Antibody Replacements at the Surface of a Bacterial DUF695 Domain-Containing Protein

The target is a DUF695 domain-containing protein from Bacteria, and the binder is an antibody Fv with a heavy and a light chain, each numbered sequentially.

Target: MSYDLMVFDPAAAPAKRGDFLDWYEQQTEWADDQDYDNPAVCTPPLQAFHADIAAEFPPAEDEDTGTDYTIDRSLIYMSFLDWDKIDDAHGAVSRLAAKHALGFFDVSSDLAEVWLPDKKGGLRIAHSD

Starting binder: VH: QVQLQESGAELVRPGASVKLSCKASGYTFRHLYINWVKQRPGQGLEWIGNIDLDDGSTNYNQKFKDKATLTVDKSSNTAYIQLSSPTSEDSAVYYCTRGILSLSYWGQGTTLTVSA VL: DIQLTQSPALMSASPGEKVTMTCSASSSNVNIYWYQQKPRSSPKPWIYLVSNLTSGVPARFSGSGSGTSYSLTISSMEAEDAATYYCQQSKNLLFTFGGGTKLELK

Everything told here, structures and outcomes alike, is computed by a structural model: likely, but not verified by measurement.

1. Q: Tell me if R30T plus L32S, both in the first heavy loop (CDR-H1), compromises binding.

A: No, predicted binding is intact, about level with the starting design, which remains the incumbent. Heavy R30 makes a salt bridge with target D4 and rests against V107. Its replacement, T30, is too short and uncharged to do the same, but it touches S108 and hydrogen-bonds to the backbone of S109. Heavy S32 adds a hydrogen bond to target D110, where L32 has only slight contact. The new polar contacts may offset the lost charge pair.

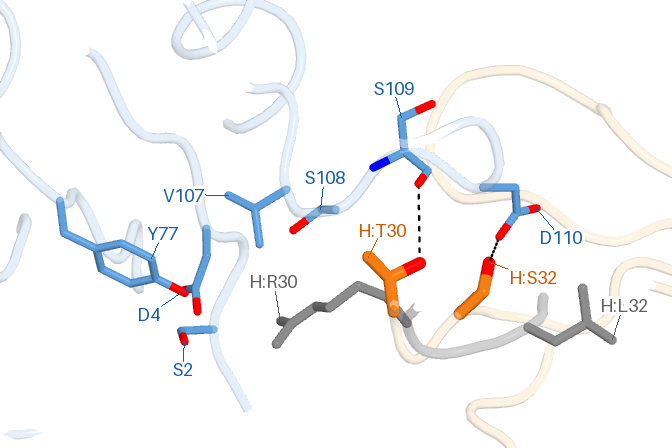
Close-up of heavy R30T and L32S, with the old side chains gray, the new ones orange and target residues, including D4, V107, S109 and D110, blue. Throughout, dashed lines are the polar contacts of just the one model drawn; some don't hold up in repeat predictions, and the text doesn't count them.

2. Q: Would the variant with light N31F (CDR-L1) and light N92F (CDR-L3) be a stronger or a weaker candidate for binding the target?

A: Weaker, it seems, and by a wide predicted margin, so the incumbent stays. Light N31 hydrogen-bonds to the backbone of target D87, while light N92 lies near D84 and D87 with little contact. For the variant, the model finds no placement it can trust, so new contacts cannot be read. Phenylalanine is bulky and cannot hydrogen-bond through its side chain, which plausibly suits this acidic stretch poorly. The two replacements are not separated.

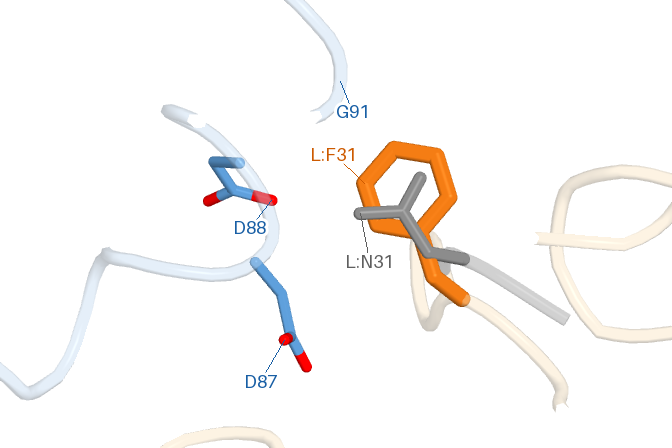
Close-up of light N31F, with target D87, D88 and G91.

3. Q: Compare the variant carrying heavy R98W (CDR-H3), light N31Y (CDR-L1) and light Y48M (framework) with the incumbent: which binds the target more tightly?

A: The incumbent does, by a large predicted margin, and it stays. Its heavy R98 forms a salt bridge with target D110, its light N31 bonds to the backbone of D87, and its light Y48 hydrogen-bonds to H90 and D106 while lying against H90 and W115. The variant's own pose is unreliable. Tryptophan cannot replace arginine's positive charge opposite D110, a likely part of the loss, but three simultaneous replacements leave the blame shared.

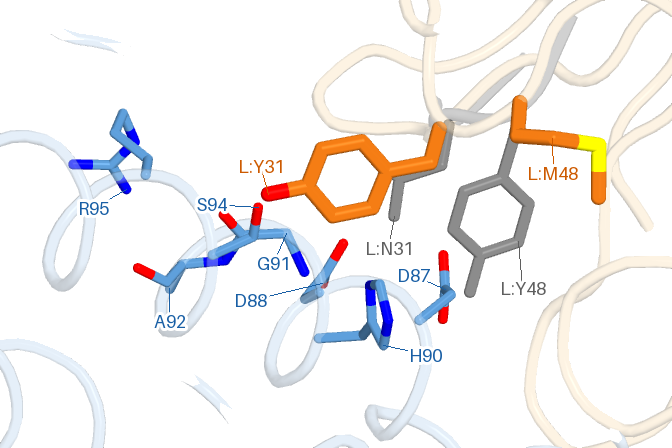
Close-up of light N31Y and Y48M, the variant laid onto the earlier design's pose, with target D87, H90 and neighbouring residues.

4. Q: Should heavy F29H (CDR-H1) together with heavy D52G (CDR-H2) be avoided?

A: Not necessarily; the pair is predicted to be neutral, and the incumbent is kept. This is surprising on paper. Heavy F29 sits among target L21, Y24, F105 and A112, and H29 holds none of them steadily. Heavy D52 has only slight contact with target M1, and G52 has no lasting contact. The contacts alone do not explain why so little changes.

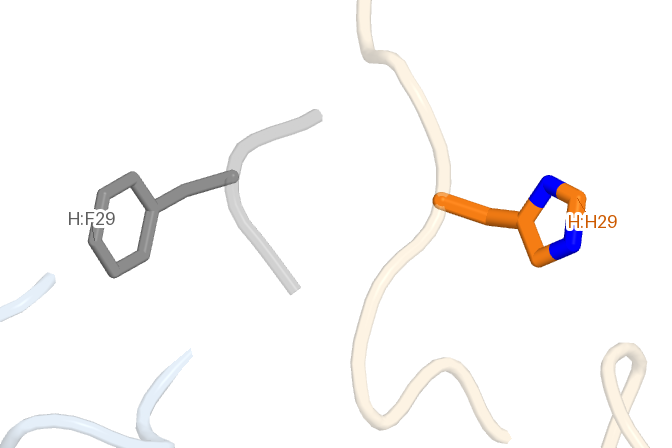
Close-up of heavy F29H, the old binder laid onto the new pose, with no target residue close enough to be drawn.

5. Q: Does the variant with heavy R30T, H31N and L32S, three neighbours in CDR-H1, weaken or strengthen the association of the binder with the target?

A: It strengthens it, according to the prediction, and all three replacements are carried forward in a new incumbent. Heavy T30 rests on target S108, N31 keeps H31's contact with M1, and S32 hydrogen-bonds to D110. Elsewhere, heavy Y33 and D52 now reach M1, and heavy L101 reaches Y3. Since R30T with L32S alone is about neutral in variant 1, the gain seems to depend on adding H31N, perhaps because the smaller asparagine lets neighbours settle around M1.

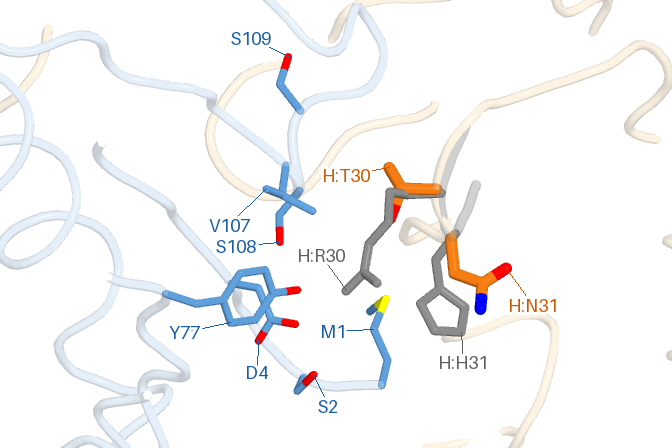
Close-up of heavy R30T and H31N, with target M1, D4, V107, S108 and nearby residues.

6. Q: Tell me if light L94R, in CDR-L3, compromises binding.

A: No, binding is predicted to be intact, and the incumbent stays. Neither light L94 nor its replacement R94 has a steady contact with the target. Arginine's positive charge could in principle suit an acidic surface, but here it finds no partner. Heavy T30 gains contact with target V107 and heavy I100 loses S108, shifts that appear to matter little overall.

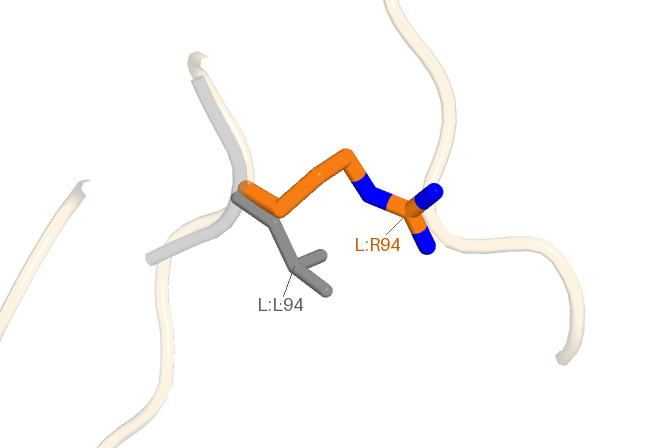
Close-up of light L94R, with no target residue close enough to be drawn.

7. Q: Would the light L93I variant, also changed in CDR-L3, be a stronger or a weaker candidate for binding the target?

A: Neither; it seems equivalent in the prediction, and the incumbent is retained. Light L93 nestles against target W83 and I86. I93 keeps W83 but gives up I86. Leucine and isoleucine are equally greasy and the same size, so the hydrophobic character facing the tryptophan survives, which probably explains the tolerance.

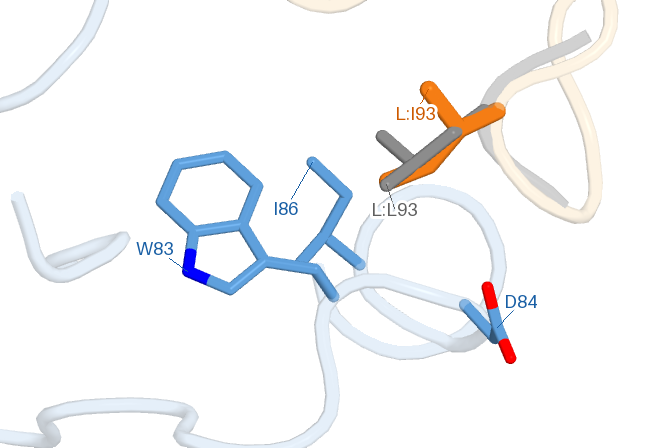
Close-up of light L93I, with target W83, D84 and I86.

8. Q: Compare the variant carrying light K91Y and light L93S, both in CDR-L3, with the incumbent: which binds the target more tightly?

A: The incumbent, and the predicted gap is large, so it stays. Its light K91 pairs its positive charge with target D88 and lies along D87. Y91 keeps only a hydrogen bond from its own backbone to D87. Light S93 has little hold on W83, and the hydrogen bond from light N31 to D87 disappears too. Losing a positive charge beside two aspartates is a likely cost, as is shrinking a greasy side chain, but the pair does not show which weighs more.

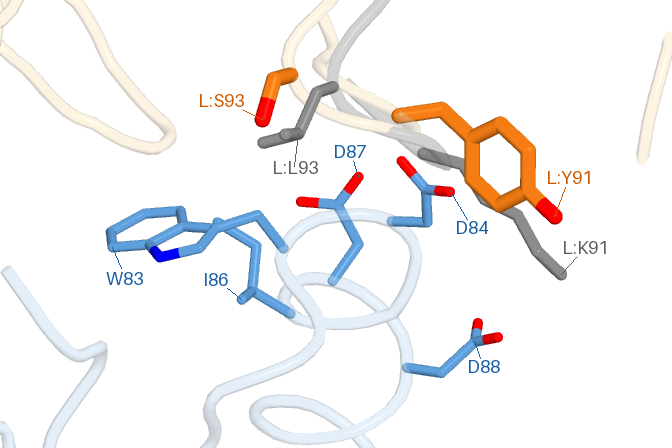
Close-up of light K91Y and L93S, with target W83, I86, D87 and D88.

9. Q: Should the combination of heavy T30S (CDR-H1), heavy I100E and heavy S104R (both CDR-H3) be avoided?

A: Yes, predicted binding drops steeply, and the incumbent holds. In it, heavy T30 touches target S108, I100 sits against M1, Y3 and S108, and S104 lies on D110. The model cannot place the variant dependably, so its contacts are unknown. Putting a negative charge where I100 makes mostly hydrophobic contact is a plausible source of trouble, though the other two replacements cannot be cleared.

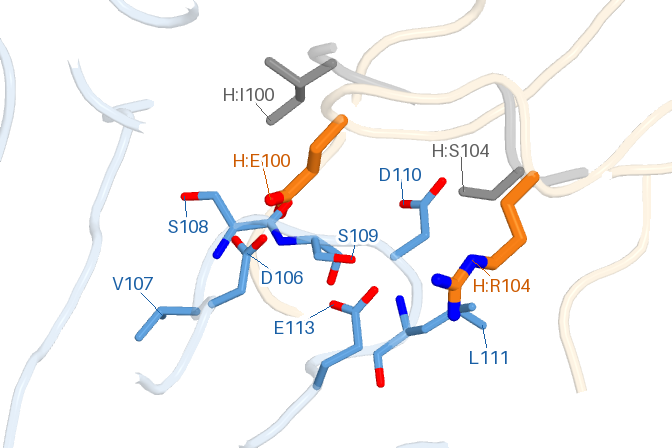
Close-up of heavy I100E and S104R, the variant laid onto the earlier design's pose, with target S108, D110, L111, E113 and neighbours.

10. Q: Does the heavy Y33F variant, with a single replacement in CDR-H1, weaken or strengthen the association of the binder with the target?

A: It strengthens it, the model predicts, and F33 is carried forward in a new incumbent. Both Y33 and F33 rest against target M1 and W83. The replacement removes only a hydroxyl, leaving a purely greasy ring that may suit these two hydrophobic neighbours better. The wider contacts do not account for the gain: heavy S32 loses its hydrogen bond to D110, heavy I100 leaves S108 and heavy L101 leaves Y3.

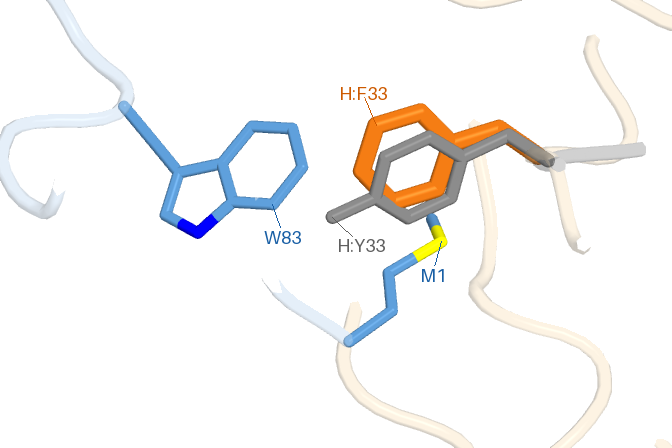
Close-up of heavy Y33F, with target M1 and W83.

11. Q: Tell me if heavy F33L (CDR-H1) with heavy Y105V (CDR-H3) compromises binding.

A: Yes, binding is compromised, and badly, in the prediction; the incumbent stays. Heavy F33 touches target M1 and W83, whereas L33 has no steady partner. Heavy Y105 lies against D110, and V105 only grazes it. Heavy S104 also leaves D110, and light L49 leaves W115. Both replacements trade an aromatic ring for a smaller side chain, which probably costs contact surface, but their shares cannot be told apart.

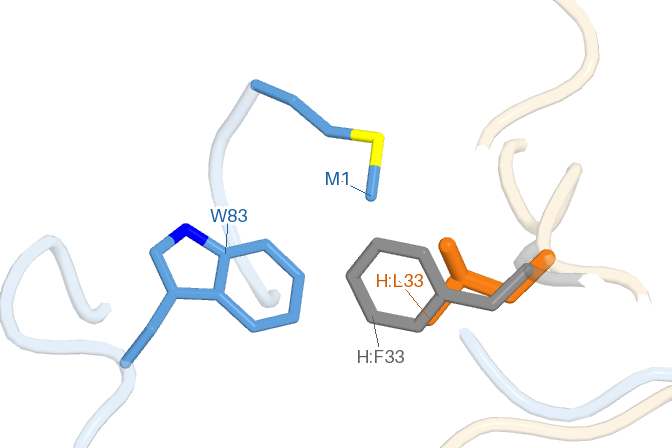
Close-up of heavy F33L, with target M1 and W83.

12. Q: Would the variant with heavy G99A (CDR-H3), light N31D (CDR-L1) and light S90D (CDR-L3) be a stronger or a weaker candidate for binding the target?

A: Weaker, it seems, with a large predicted loss, and the incumbent remains. Its light N31 hydrogen-bonds to target D87, light S90 is just within reach of D87, and heavy G99 lightly meets D110. The variant has no trustworthy placement. Two added aspartates near D87 would be expected to repel its negative charge, although heavy G99A is a third, unseparated change.

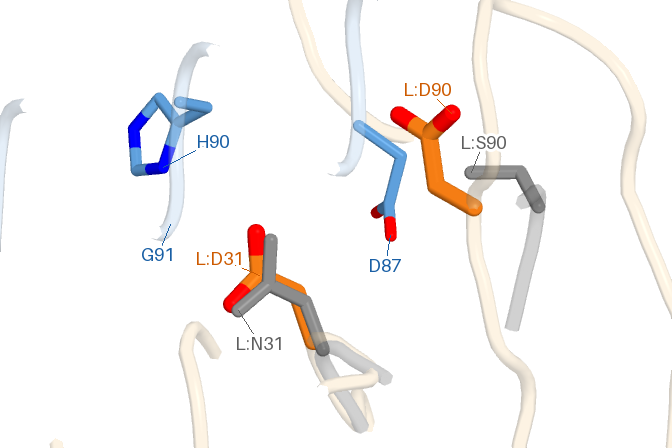
Close-up of light N31D and S90D, the variant laid onto the earlier design's pose, with target D87, H90 and G91.

13. Q: Compare the variant carrying heavy D54E (CDR-H2) and light T54L (CDR-L2) with the incumbent: which binds the target more tightly?

A: The variant does, by prediction, and both replacements are carried forward in a new incumbent. Heavy residue 54 has no steady target contact as either D or E. Light T54 has none either, while L54 just meets target L111, a greasy match that may help a little. Elsewhere, light Y48 gains hydrogen bonds to S109 and E113 but leaves I125, and heavy L101 returns to Y3. Which replacement deserves the credit is unresolved.

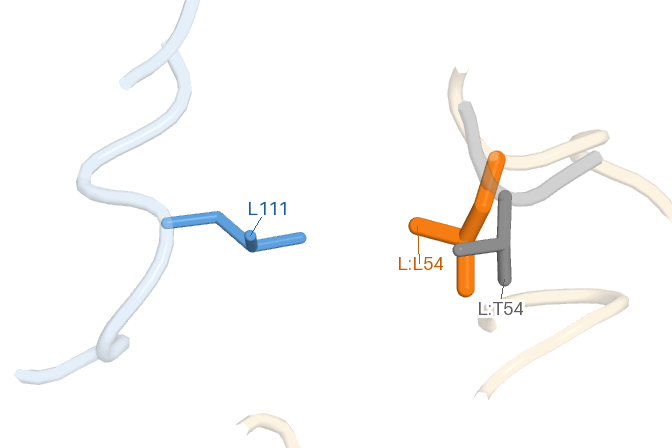
Close-up of light T54L, with target L111.

14. Q: Should heavy S104L with heavy Y105V, adjacent in CDR-H3, be avoided?

A: Yes, binding is predicted to drop plainly, and the incumbent stays. Its heavy S104 and Y105 both lie on target D110. L104 turns to L111 instead, and V105 has only light contact with D110 and L111. Heavy T30, D52 and L101 also lose S108, M1 and Y3 respectively. New contacts from light N31 to D87 and from light Y48 to D106 do not make up for this. Two greasy side chains probably suit the charged D110 poorly.

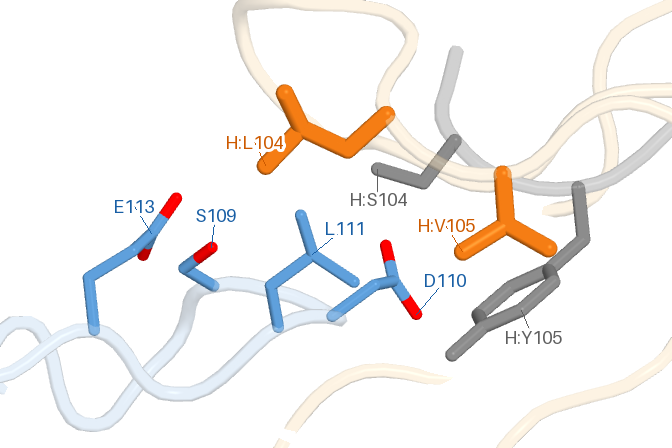
Close-up of heavy S104L and Y105V, with target S109, D110, L111 and E113.

15. Q: Does the variant with light N52V (CDR-L2) and light S90Q (CDR-L3) weaken or strengthen the association of the binder with the target?

A: It weakens it, and the predicted fall is large; the incumbent is kept. Yet light V52 touches the same target residues as N52, W115 and I125, and light Q90 stays as loosely placed near D87 as S90. Light Y48 loses L111, and some heavy CDR-H1 contacts shift. Valine lacks asparagine's polar group, but the contacts listed are too similar to explain so large a loss.

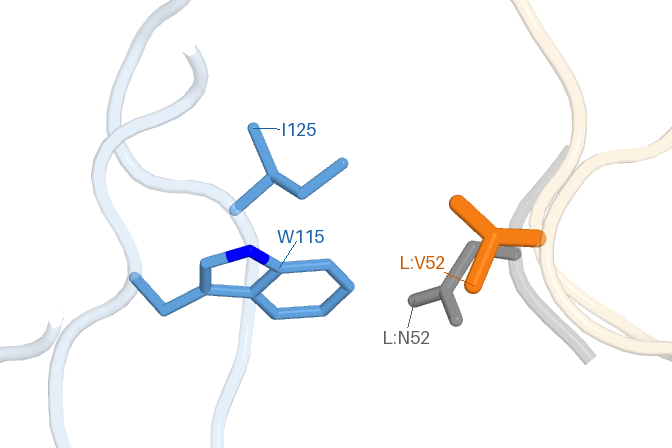
Close-up of light N52V, with target W115 and I125.

16. Q: Tell me if heavy Y105G (CDR-H3) with light L54F (CDR-L2) compromises binding.

A: Yes, it does so severely in the prediction, and the incumbent stays. Light F54 makes fuller contact with target L111 than L54 does, but heavy G105 keeps only a trace of Y105's contact with D110. Heavy S104 leaves D110 as well, and heavy F33 and D52 both leave M1. Glycine has no side chain to fill tyrosine's place, a likely contributor, though the light replacement is not cleared.

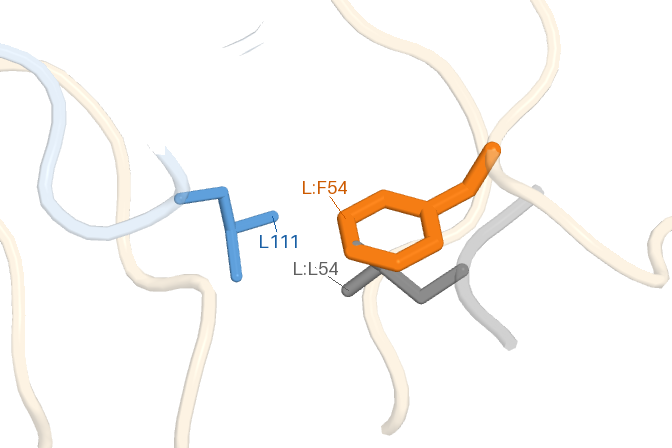
Close-up of light L54F, with target L111.

17. Q: Would the variant with heavy F33L (CDR-H1), light V50A (CDR-L2) and light K91S (CDR-L3) be a stronger or a weaker candidate for binding the target?

A: Weaker, it seems, and far weaker by prediction, so the incumbent stands. Its heavy F33 covers target M1 and W83, its light K91 makes a salt bridge with D88, and its light V50 has no steady contact. The variant's pose is not dependable. Serine cannot supply lysine's positive charge, and leucine lacks the aromatic ring; either may contribute.

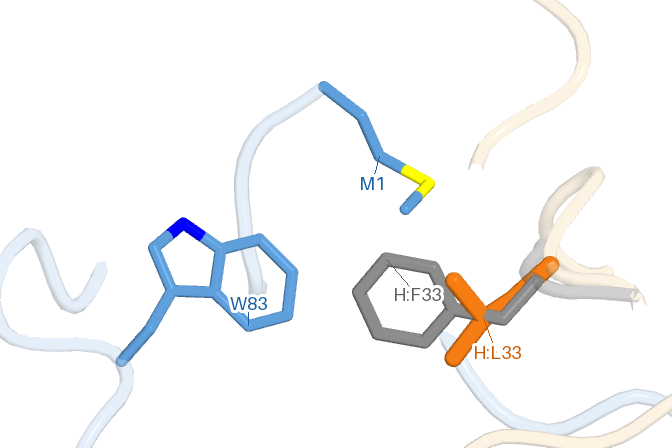
Close-up of heavy F33L, the variant laid onto the earlier design's pose, with target M1 and W83.

The best design overall is therefore the incumbent from variant 13. It carries heavy R30T, H31N, L32S, Y33F and D54E and light T54L, and is predicted to bind far better than the starting design.

Final binder: VH: QVQLQESGAELVRPGASVKLSCKASGYTFTNSFINWVKQRPGQGLEWIGNIDLEDGSTNYNQKFKDKATLTVDKSSNTAYIQLSSPTSEDSAVYYCTRGILSLSYWGQGTTLTVSA VL: DIQLTQSPALMSASPGEKVTMTCSASSSNVNIYWYQQKPRSSPKPWIYLVSNLLSGVPARFSGSGSGTSYSLTISSMEAEDAATYYCQQSKNLLFTFGGGTKLELK

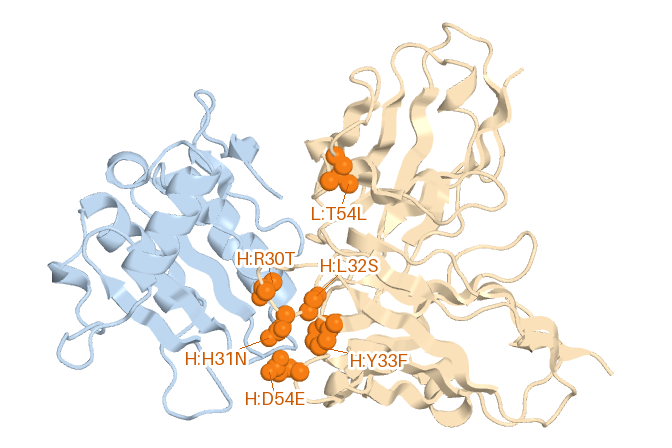
The whole final complex, target pale blue and binder pale orange, with side chains that differ from the start as orange spheres.

What does this target want from a binder? The predictions favor greasy contact with M1, W83 and I86, joined to positive charge and hydrogen bonding around the acidic D87, D88 and D110.

At heavy 33 they favor an aromatic ring, with phenylalanine ahead of tyrosine; leucine there appears only in variants that fall far, always with other replacements. At heavy 30 to 32, the small polar set T, N and S does well, and asparagine at 31 seems to matter. In CDR-H3, tyrosine at 105 looks worth keeping, since valine and glycine both accompany losses, and R98 supplies the charge facing D110. I100 is best left hydrophobic, though its one replacement is tested in company.

On the light chain, K91 is worth keeping for its charge beside D87 and D88, and N31 for its hydrogen bond to D87; every variant that changes either falls far, but never through that change alone. Position 93 accepts leucine or isoleucine, while serine is doubtful. N52 is prudently kept, for reasons the contacts do not reveal. Light 94 is tolerant, as is the heavy 29 and 52 pair, at least in the starting design.

What to avoid, then, is added negative charge near the aspartates, loss of the positive charges that face them, and small side chains where aromatic rings cover the target.